The site on this bacterial deoxyuridine 5'-triphosphate nucleotidohydrolase (dUTPase) poses a problem of mixed chemistry. A nonpolar patch of alanine, phenylalanine and methionine adjoins a short helix bearing lysine and histidines, with arginines and aspartates nearby. A binder must cover the nonpolar surface while finding partners for the charges of both signs that it shields from water.

Target sequence: MENFKVKLLREDARLPYKATAGAAAYDLYSANAEDIVLKPGEYAGVPSGIAIELPSERYVALVFSRSGHGVKHGVSLSNSVGVIDSDYRGEITVGLINHGHEPFTVSHGDRIAQLMIIELASLGMVESDELCDTERGAGGFGSTGR

Starting antibody Fv: VH: QVQLVQSGAEVKKPGASVKVSCKASGYLPILAEIHWVRQAPGQGLEYMGWIILLLPGTNYAQKFQGRVTMTRDTSISTVYMEVRRLRSDDTAVYYCATEDKFEEVWGQGTLVTVSS VL: DIVMTQSPSSLSASVGDRVTITCRASQNIRYYLHWYQHEPGKAPKLLIYAASSLKGGVTSRFSGSGSGTDFTLTISTLQPEDFATYYCLQDKEELETFGGGTKVDIK

Structure prediction before any mutation:
Amino acid sequence: MENFKVKLLREDARLPYKATAGAAAYDLYSANAEDIVLKPGEYAGVPSGIAIELPSERYVALVFSRSGHGVKHGVSLSNSVGVIDSDYRGEITVGLINHGHEPFTVSHGDRIAQLMIIELASLGMVESDELCDTERGAGGFGSTGR
Amino acid sequence: QVQLVQSGAEVKKPGASVKVSCKASGYLPILAEIHWVRQAPGQGLEYMGWIILLLPGTNYAQKFQGRVTMTRDTSISTVYMEVRRLRSDDTAVYYCATEDKFEEVWGQGTLVTVSS
Amino acid sequence: DIVMTQSPSSLSASVGDRVTITCRASQNIRYYLHWYQHEPGKAPKLLIYAASSLKGGVTSRFSGSGSGTDFTLTISTLQPEDFATYYCLQDKEELETFGGGTKVDIK
Repeated sequence: MENFKVKLLREDARLPYKATAGAAAYDLYSANAEDIVLKPGEYAGVPSGIAIELPSERYVALVFSRSGHGVKHGVSLSNSVGVIDSDYRGEITVGLINHGHEPFTVSHGDRIAQLMIIELASLGMVESDELCDTERGAGGFGSTGR
Repeated sequence: QVQLVQSGAEVKKPGASVKVSCKASGYLPILAEIHWVRQAPGQGLEYMGWIILLLPGTNYAQKFQGRVTMTRDTSISTVYMEVRRLRSDDTAVYYCATEDKFEEVWGQGTLVTVSS
Repeated sequence: DIVMTQSPSSLSASVGDRVTITCRASQNIRYYLHWYQHEPGKAPKLLIYAASSLKGGVTSRFSGSGSGTDFTLTISTLQPEDFATYYCLQDKEELETFGGGTKVDIK
């Protein structure tokens, strides 16, 4: 089993947490020294206090919104999904945006996002005029946002 | 928008097990959690745990650890919640729930009756 | 698990009354406390999130206050549709916890 390394960059930073060994994602925690208040419509970078080292360029780290932030705070990641390349050694900063109608405060140690490590496929791209048929074909499910 | 449709009511004897399904229609975020909550007759809501549909991930409330197993079948967009070694006090309506952007989405509930 | 203690377990009130329900957490959950309304046979409905924020589409008769360990839900002028059971829920930890509920019955 391969591991990735985590460096704590701040005194009170917290290691990512996984409820079970088989879970796809880790919780990420904030390490801001002072409260960060997001007024409606505001966005900000929230420091995690950690940096990571992936085992090789075959891997990428992805950052997703925390469960509950959308419904119960009107908050999401400002960039939808964060992408951390295998050679990035800087602090992981989580961009949060407040879509809600009330101020949202991030305090030290809050669960602010989820971190997932995935292996990248090693594929080339080839332009083609045709694609093979599948059971689904080109008729994927239409958007309800119509 | 996501909809959650649960399997129908079940009647079981003590000692048996029950497996309730919750099928998601519409788009779910890749790490969306499907939560399970139950309510016994005359009792309050009780949180049971969560499972991620599209990727591995489960977490069980302490009371249910060891008796409840949540599984998934991504090919049919369905999660399952199984309660083993049923007792009469497991009689309840079982709900699945998730988030879709800024809204909560709940299944219709599944009544499980455990009677001797 | 974080234990949520809700009181009273039930109360009787008349239309027009002011109703106050309390919830206490076994540890500091700051504002990760939410209030739900539940009628039998229906799914629970989120009323207040983050201790004091009113969910969109919810009447302003509902308000929430508190932080840390002690929280309050208030119904300023009780209406016929407000006779239901109310629950607090914490989501500071990954595993959520409901309070025991408060049934609001017609007097």

Every structure here is a prediction, and each effect comes from comparing computed interfaces, with nothing measured. Binder residues carry H: or L: for the heavy or light chain, target residues have no prefix, and numbering is sequential along each chain.

Round 1 makes the swaps H:Leu31→Val and L:Arg30→Gln. The leucine rests against Ala25, Phe64 and Gln114, while the arginine hydrogen-bonds to Ser107 and forms a salt bridge with Asp110. The modelled interaction gets much weaker than in the starting design, and no reliable binding geometry emerges. Shorter reach and lost charge are both plausible causes.

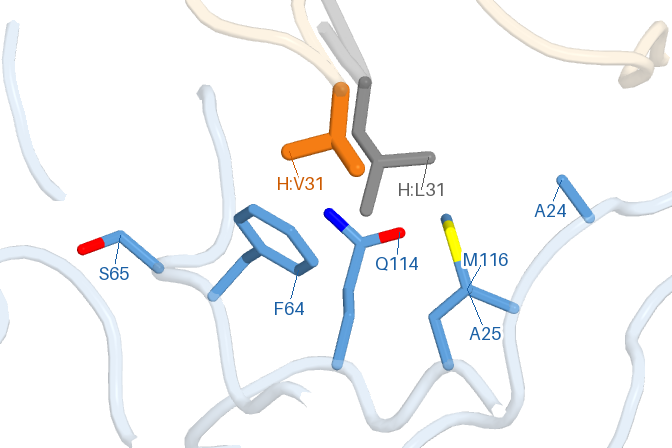
H:Leu31→Val near Ala25, Phe64 and Gln114, with the old side chain gray, the new one orange and target residues blue. Only one of the repeated predictions is pictured each time, with dashes for its possible hydrogen bonds; the discussion ignores those that don't recur across predictions.

Round 2 combines H:Glu33→Ser, H:Thr58→Asp and L:Tyr32→Leu. The glutamate hydrogen-bonds to Ser67, the threonine grazes Ala19 and Thr20, and the tyrosine lies against His73 while bonding to Asp110. The set is computed to be strongly unfavorable. The binder cannot be placed with confidence, though losing those hydrogen bonds could explain the result.

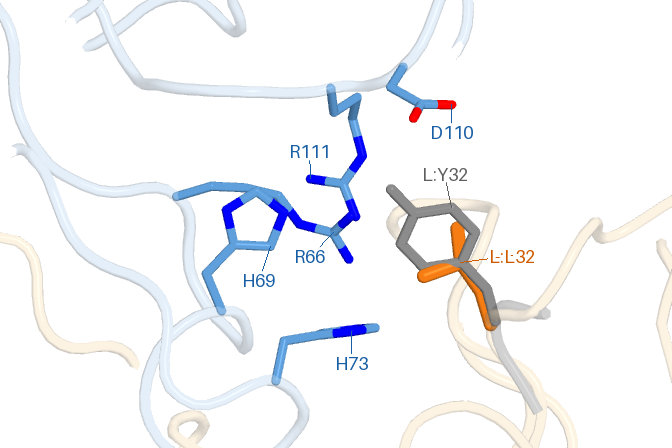
L:Tyr32→Leu, laid onto the earlier design's pose, near His69, His73 and Asp110.

Round 3 brings L:Arg30→Ser, L:Tyr49→Gln and L:Asp91→Trp. The arginine pairs with Asp110, the framework tyrosine covers Lys72 and His73, and the aspartate in CDR-L3 forms salt bridges with Arg66 and Lys72. A far weaker modelled interaction follows, without a dependable structure. A bulky neutral indole probably suits the space between positive charges poorly, although the other swaps may contribute.

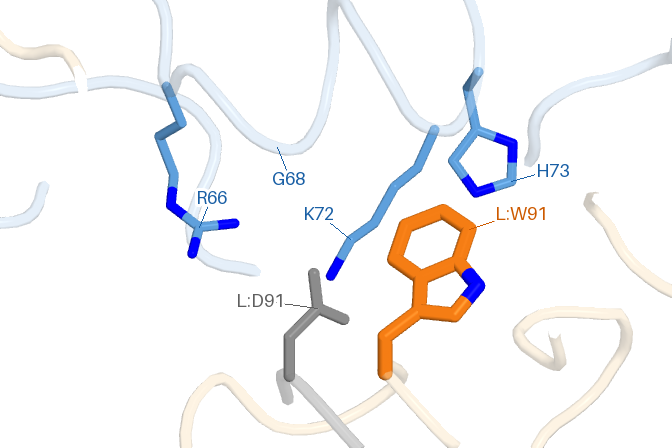
L:Asp91→Trp beside Arg66, Gly68, Lys72 and His73.

Round 4 pairs H:Lys101→Phe with L:Glu94→Asp. The lysine only brushes Gly70 and Val71, and the glutamate sits near the like charge of Asp27. The modelled interaction is essentially unchanged, so the starting design remains the best design so far. The phenylalanine is just as peripheral, and the aspartate presumably preserves the repulsion. Neighboring H:Phe102 loses its packing against Gly70, Gly74 and His99 at no evident net cost.

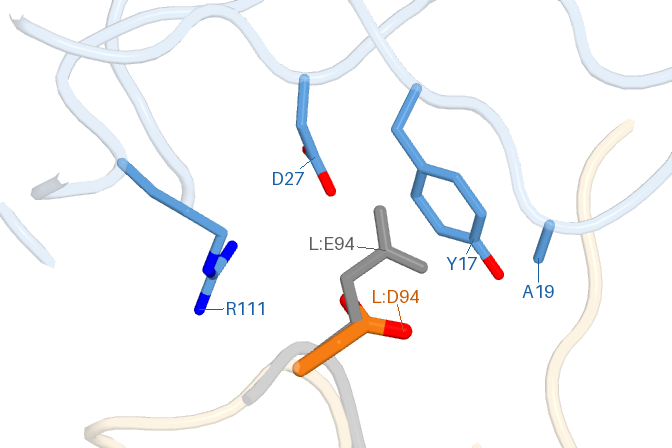
L:Glu94→Asp with Tyr17, Ala19, Asp27 and Arg111.

Round 5 introduces H:Leu55→Phe, H:Gly57→Ser and H:Lys101→Gly. The leucine in CDR-H2 nestles against Ala24 and Met116, whereas the glycine skims Ala23 and the lysine skims the helix. Together the swaps are computed to be unfavorable. The new contacts are uncertain, but a rigid ring may fit the leucine's niche less well.

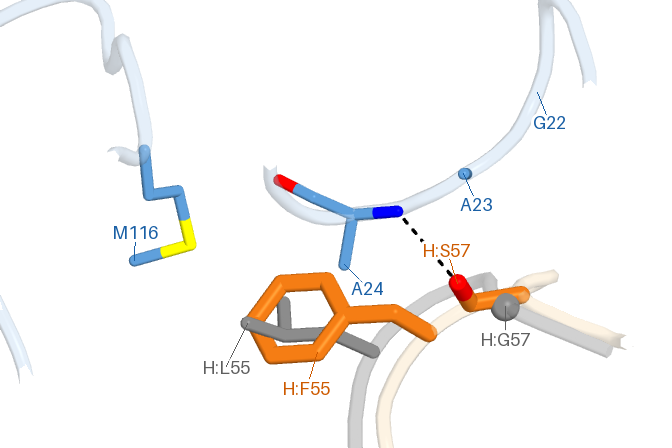
H:Leu55→Phe and H:Gly57→Ser near Gly22, Ala23, Ala24 and Met116.

In round 6, H:Ile30→Asp replaces a residue touching Phe64, and L:Glu94→Tyr replaces the acid near Asp27. The modelled interaction weakens sharply, leaving no trustworthy arrangement. Burying a carboxylate against a phenyl ring is usually costly, but its effect cannot be separated from the tyrosine's.

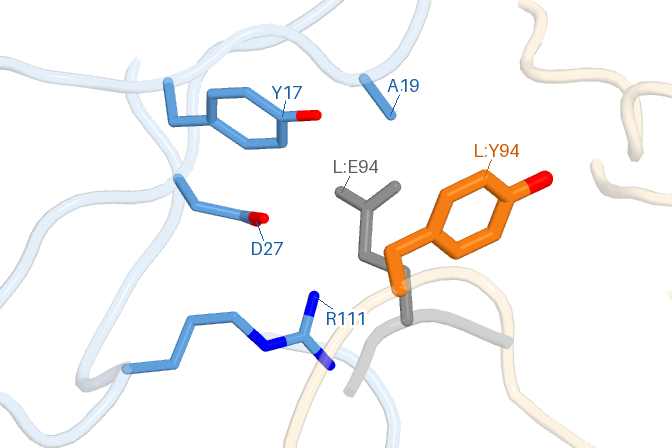
L:Glu94→Tyr among Tyr17, Ala19, Asp27 and Arg111.

Round 7 alters CDR-L1 with L:Tyr31→Ala and L:Tyr32→Leu. The first tyrosine contacts His73, Phe104 and Thr105 and bonds to the Thr105 backbone, while the second engages His73 and Asp110. The pair is computed to be unfavorable, and the binder's position is unresolved. The same leucine appears in round 2, which casts suspicion on it without isolating it.

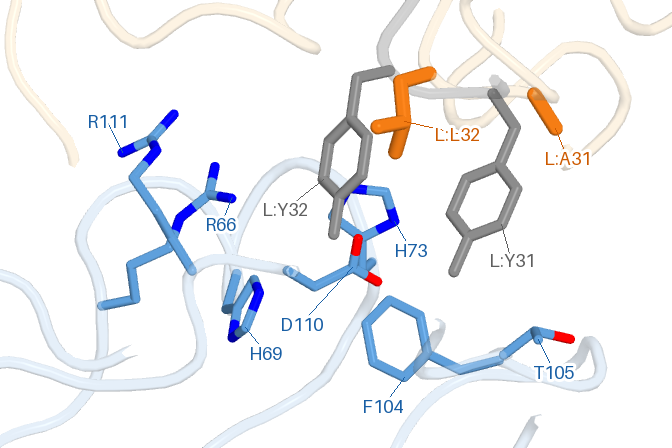
L:Tyr31→Ala and L:Tyr32→Leu near His73, Phe104, Thr105 and Asp110.

Round 8 tries L:Tyr32→Arg, again replacing the partner of His73 and Asp110, with L:Glu93→Asp, where the backbone bonds to Arg111. The modelled interaction becomes far weaker, with no clear geometry. Since aspartate can offer the same backbone bond, the likelier culprit is the arginine, which would bring positive charge near Arg66 and Arg111.

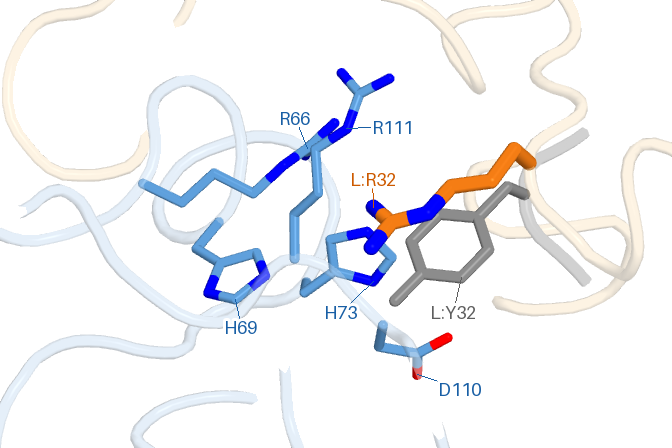
L:Tyr32→Arg with Arg66, His69, His73, Asp110 and Arg111.

Round 9 joins H:Phe102→Leu to L:Asp91→Gln. The ring lies over Gly70, Gly74 and His99, and the aspartate bridges Arg66 and Lys72. This combination is computed to be highly unfavorable. No new contacts can be read reliably, but glutamine cannot form salt bridges, so the result suggests that polarity is no substitute for charge here.

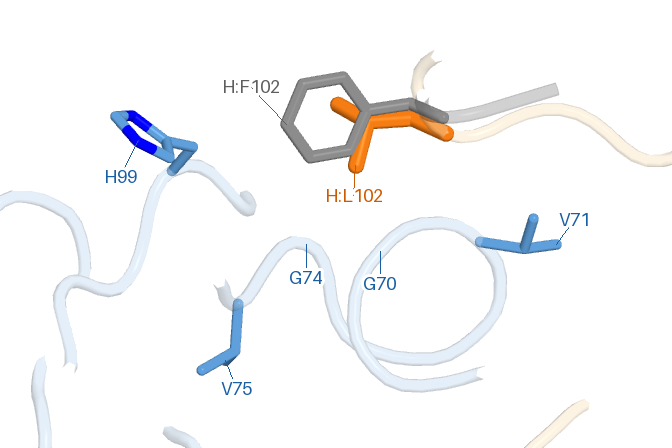
H:Phe102→Leu near Gly70, Val71, Gly74 and His99.

Round 10 makes H:Glu33→His, at the hydrogen bond to Ser67, and H:Phe102→Lys, at the ring over Gly70, Gly74 and His99. The modelled interaction gets weaker and its geometry doubtful. Histidine may not reproduce the bond, and both swaps make the binder more positive opposite a basic stretch of the target.

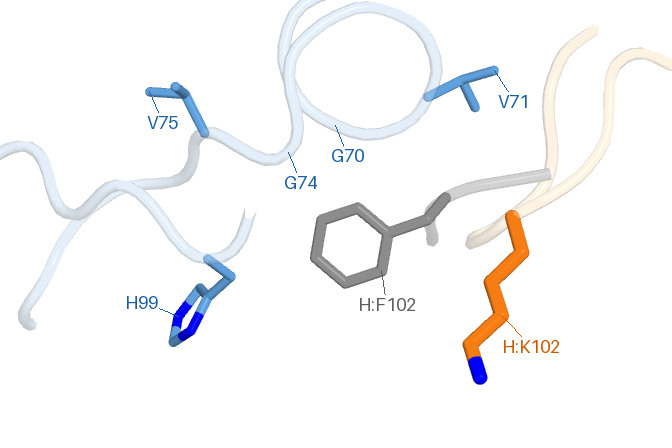
H:Phe102→Lys beside Gly70, Val71, Gly74 and His99.

Round 11 applies H:Gly57→Trp and H:Thr58→His, where the old residues make glancing contact with Ala23 and with Ala19 and Thr20, respectively. The change is computed to be very unfavorable, and no convincing complex results. Such light contacts do not explain the loss, though added bulk might crowd the target or distort the loop.

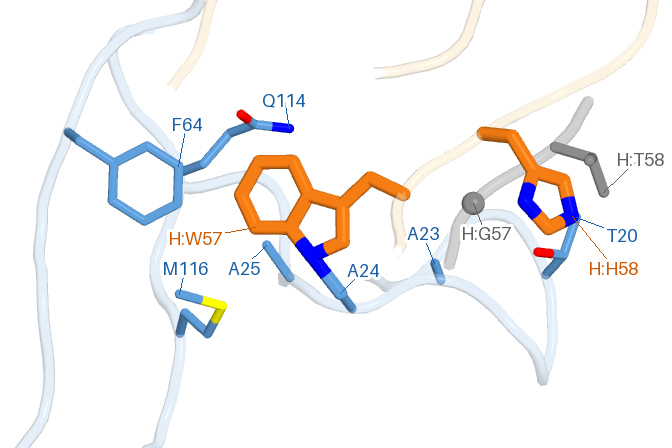
H:Gly57→Trp and H:Thr58→His near Thr20, Ala23, Ala24 and Phe64.

Round 12 couples H:Glu103→Gln, at the fringe of Val71, with L:Arg30→Val, at the contact with Ser107 and Asp110. The modelled interaction weakens, and the binder has no well-defined placement. Valine can supply neither the arginine's side-chain hydrogen bond nor its salt bridge, a likely part of the cost.

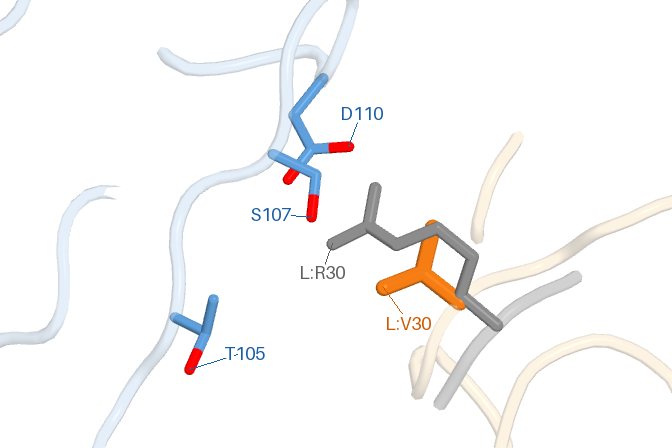
L:Arg30→Val with Thr105, Ser107 and Asp110.

In round 13, H:Leu31→Gln changes the residue against Ala25, Phe64 and Gln114, and L:Asp91→Thr changes the partner of Arg66 and Lys72. The swaps are computed to be strongly unfavorable, with no interpretable contacts. An amide on the nonpolar patch and the missing negative charge could each be responsible.

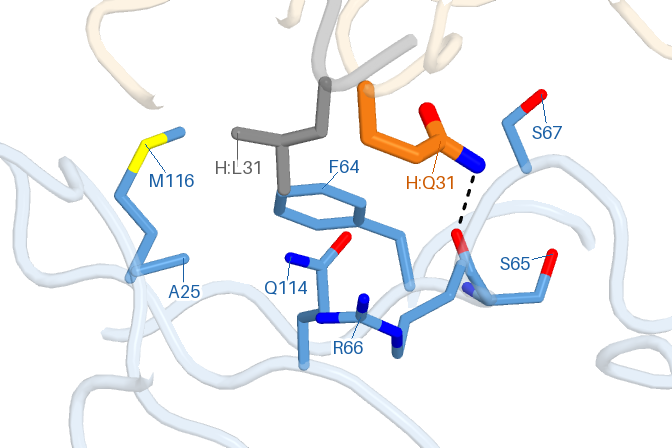
H:Leu31→Gln near Ala25, Phe64, Gln114 and Met116.

Round 14 tests H:Glu99→Thr and L:Arg30→Lys. The glutamate bonds to the Gly68 backbone and leans on Val71, and the arginine engages Ser107 and Asp110. The modelled interaction gets much weaker, without a settled geometry. Threonine is probably too short to reach that backbone, and lysine keeps the charge but lacks arginine's spread of hydrogen-bond donors.

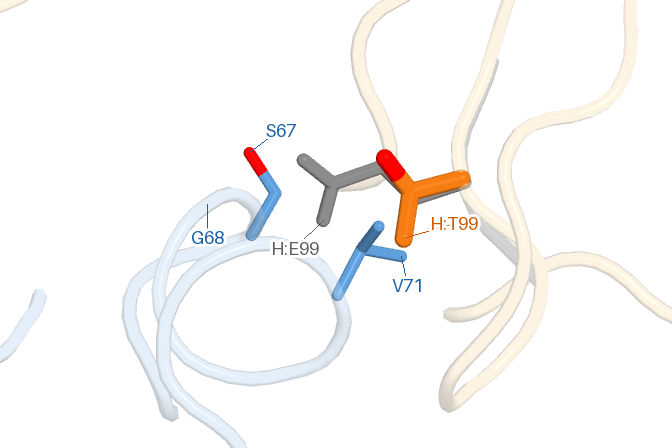
H:Glu99→Thr beside Ser67, Gly68 and Val71.

Round 15 combines L:Tyr49→Ala, at the ring covering Lys72 and His73, with L:Glu94→His, at the acid near Asp27. The modelled interaction gets stronger, and both swaps enter the best design so far. The histidine hydrogen-bonds to Asp27 and rests against Tyr17. The alanine still touches Lys72, now joined by L:Leu46, although L:Glu96 loses its salt bridge to that lysine. Turning a repulsion into a hydrogen bond is an attractive explanation, but the alanine may share the credit.

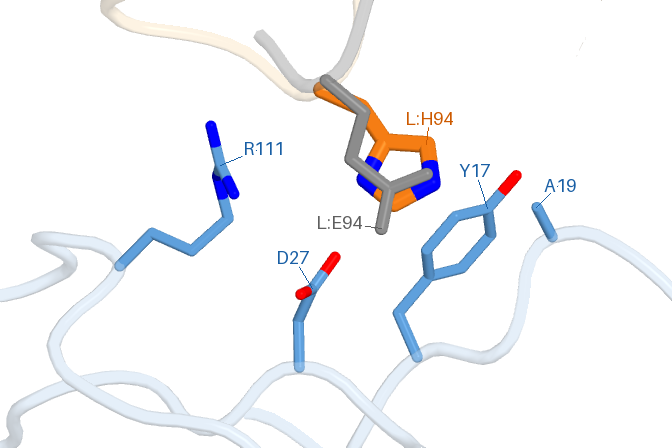
L:Glu94→His with Tyr17, Ala19, Asp27 and Arg111.

Round 16 makes H:Thr58→Gln and L:Tyr31→Asn in that design. The threonine grazes Ala19 and Thr20, while the tyrosine contacts His73, Phe104 and Thr105. The pair is computed to be favorable and is carried forward. The glutamine stays peripheral and the asparagine merely brushes His73, so their own contacts do not explain the gain. However, L:Tyr32 now lies against His69 and hydrogen-bonds to it, perhaps because a smaller neighbor lets it settle.

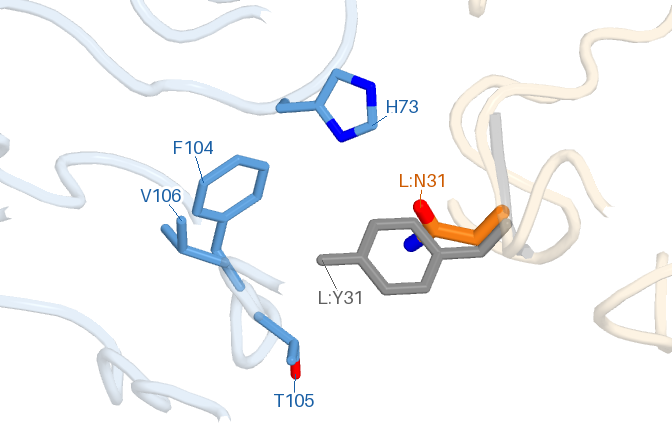
L:Tyr31→Asn near His73, Phe104, Thr105 and Val106.

Round 17 introduces H:Asp100→Asn, L:His34→Thr and L:Ala49→Pro. The aspartate has no persistent target contact, and the histidine and alanine both touch Lys72. Relative to the best design so far, the modelled interaction strengthens, and all three swaps are kept. Threonine and proline maintain contact with Lys72, the asparagine just reaches Val71, and L:Lys55 loses a hydrogen bond to the Val71 backbone. A snugger fit around Lys72 is possible, but the contacts give no clear reason.

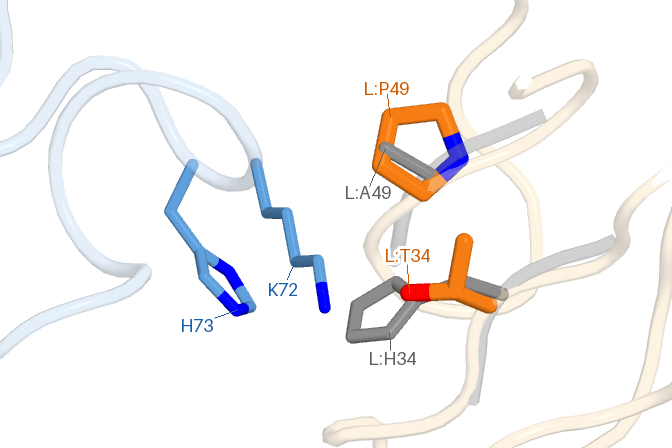
L:His34→Thr and L:Ala49→Pro beside Lys72 and His73.

The design from round 17 is the best overall, with a modelled interaction far stronger than the starting one and an interface predicted with moderate confidence. It carries H:Thr58→Gln, H:Asp100→Asn, L:Tyr31→Asn, L:His34→Thr, L:Tyr49→Pro and L:Glu94→His.

Final sequence: VH: QVQLVQSGAEVKKPGASVKVSCKASGYLPILAEIHWVRQAPGQGLEYMGWIILLLPGQNYAQKFQGRVTMTRDTSISTVYMEVRRLRSDDTAVYYCATENKFEEVWGQGTLVTVSS VL: DIVMTQSPSSLSASVGDRVTITCRASQNIRNYLTWYQHEPGKAPKLLIPAASSLKGGVTSRFSGSGSGTDFTLTISTLQPEDFATYYCLQDKEHLETFGGGTKVDIK

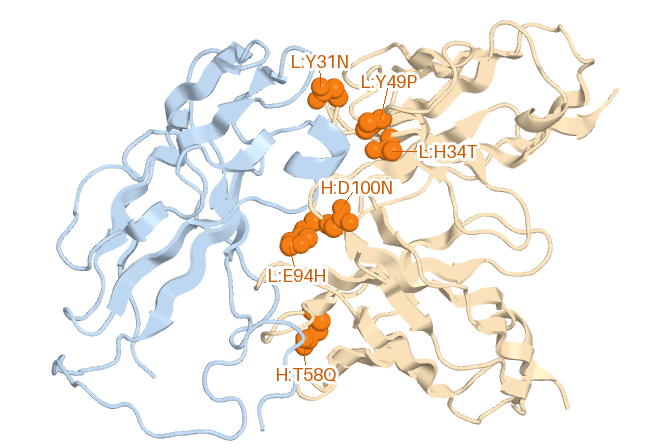
The whole final complex, with the target pale blue, the binder pale orange and side chains that differ from the start as orange spheres.

What the predictions favor is inferred from grouped swaps, so each preference is provisional. On the nonpolar patch around Ala24, Ala25, Phe64 and Met116, they favor aliphatic side chains: H:Ile30, H:Leu31 and H:Leu55. Along the polar stretch they favor carboxylates, with H:Glu33 at Ser67, H:Glu99 at the Gly68 backbone and L:Asp91 between Arg66 and Lys72. L:Arg30 complements Ser107 and Asp110, L:Tyr32 offers a ring and a hydroxyl to the helix histidines, and the CDR-L3 backbone holds Arg111. Opposite Asp27, a hydrogen-bond partner such as L:His94 appears preferable to an acid, while compact residues serve at L:31, L:34 and L:49.

The predictions disfavor designs that put polar groups against Phe64, neutralize L:Asp91, replace L:Arg30 or L:Tyr32, or load H:57 and H:58 with rings. Extensive contact does not by itself make a residue necessary, since the tyrosines at L:31 and L:49 both give way in designs predicted to bind better.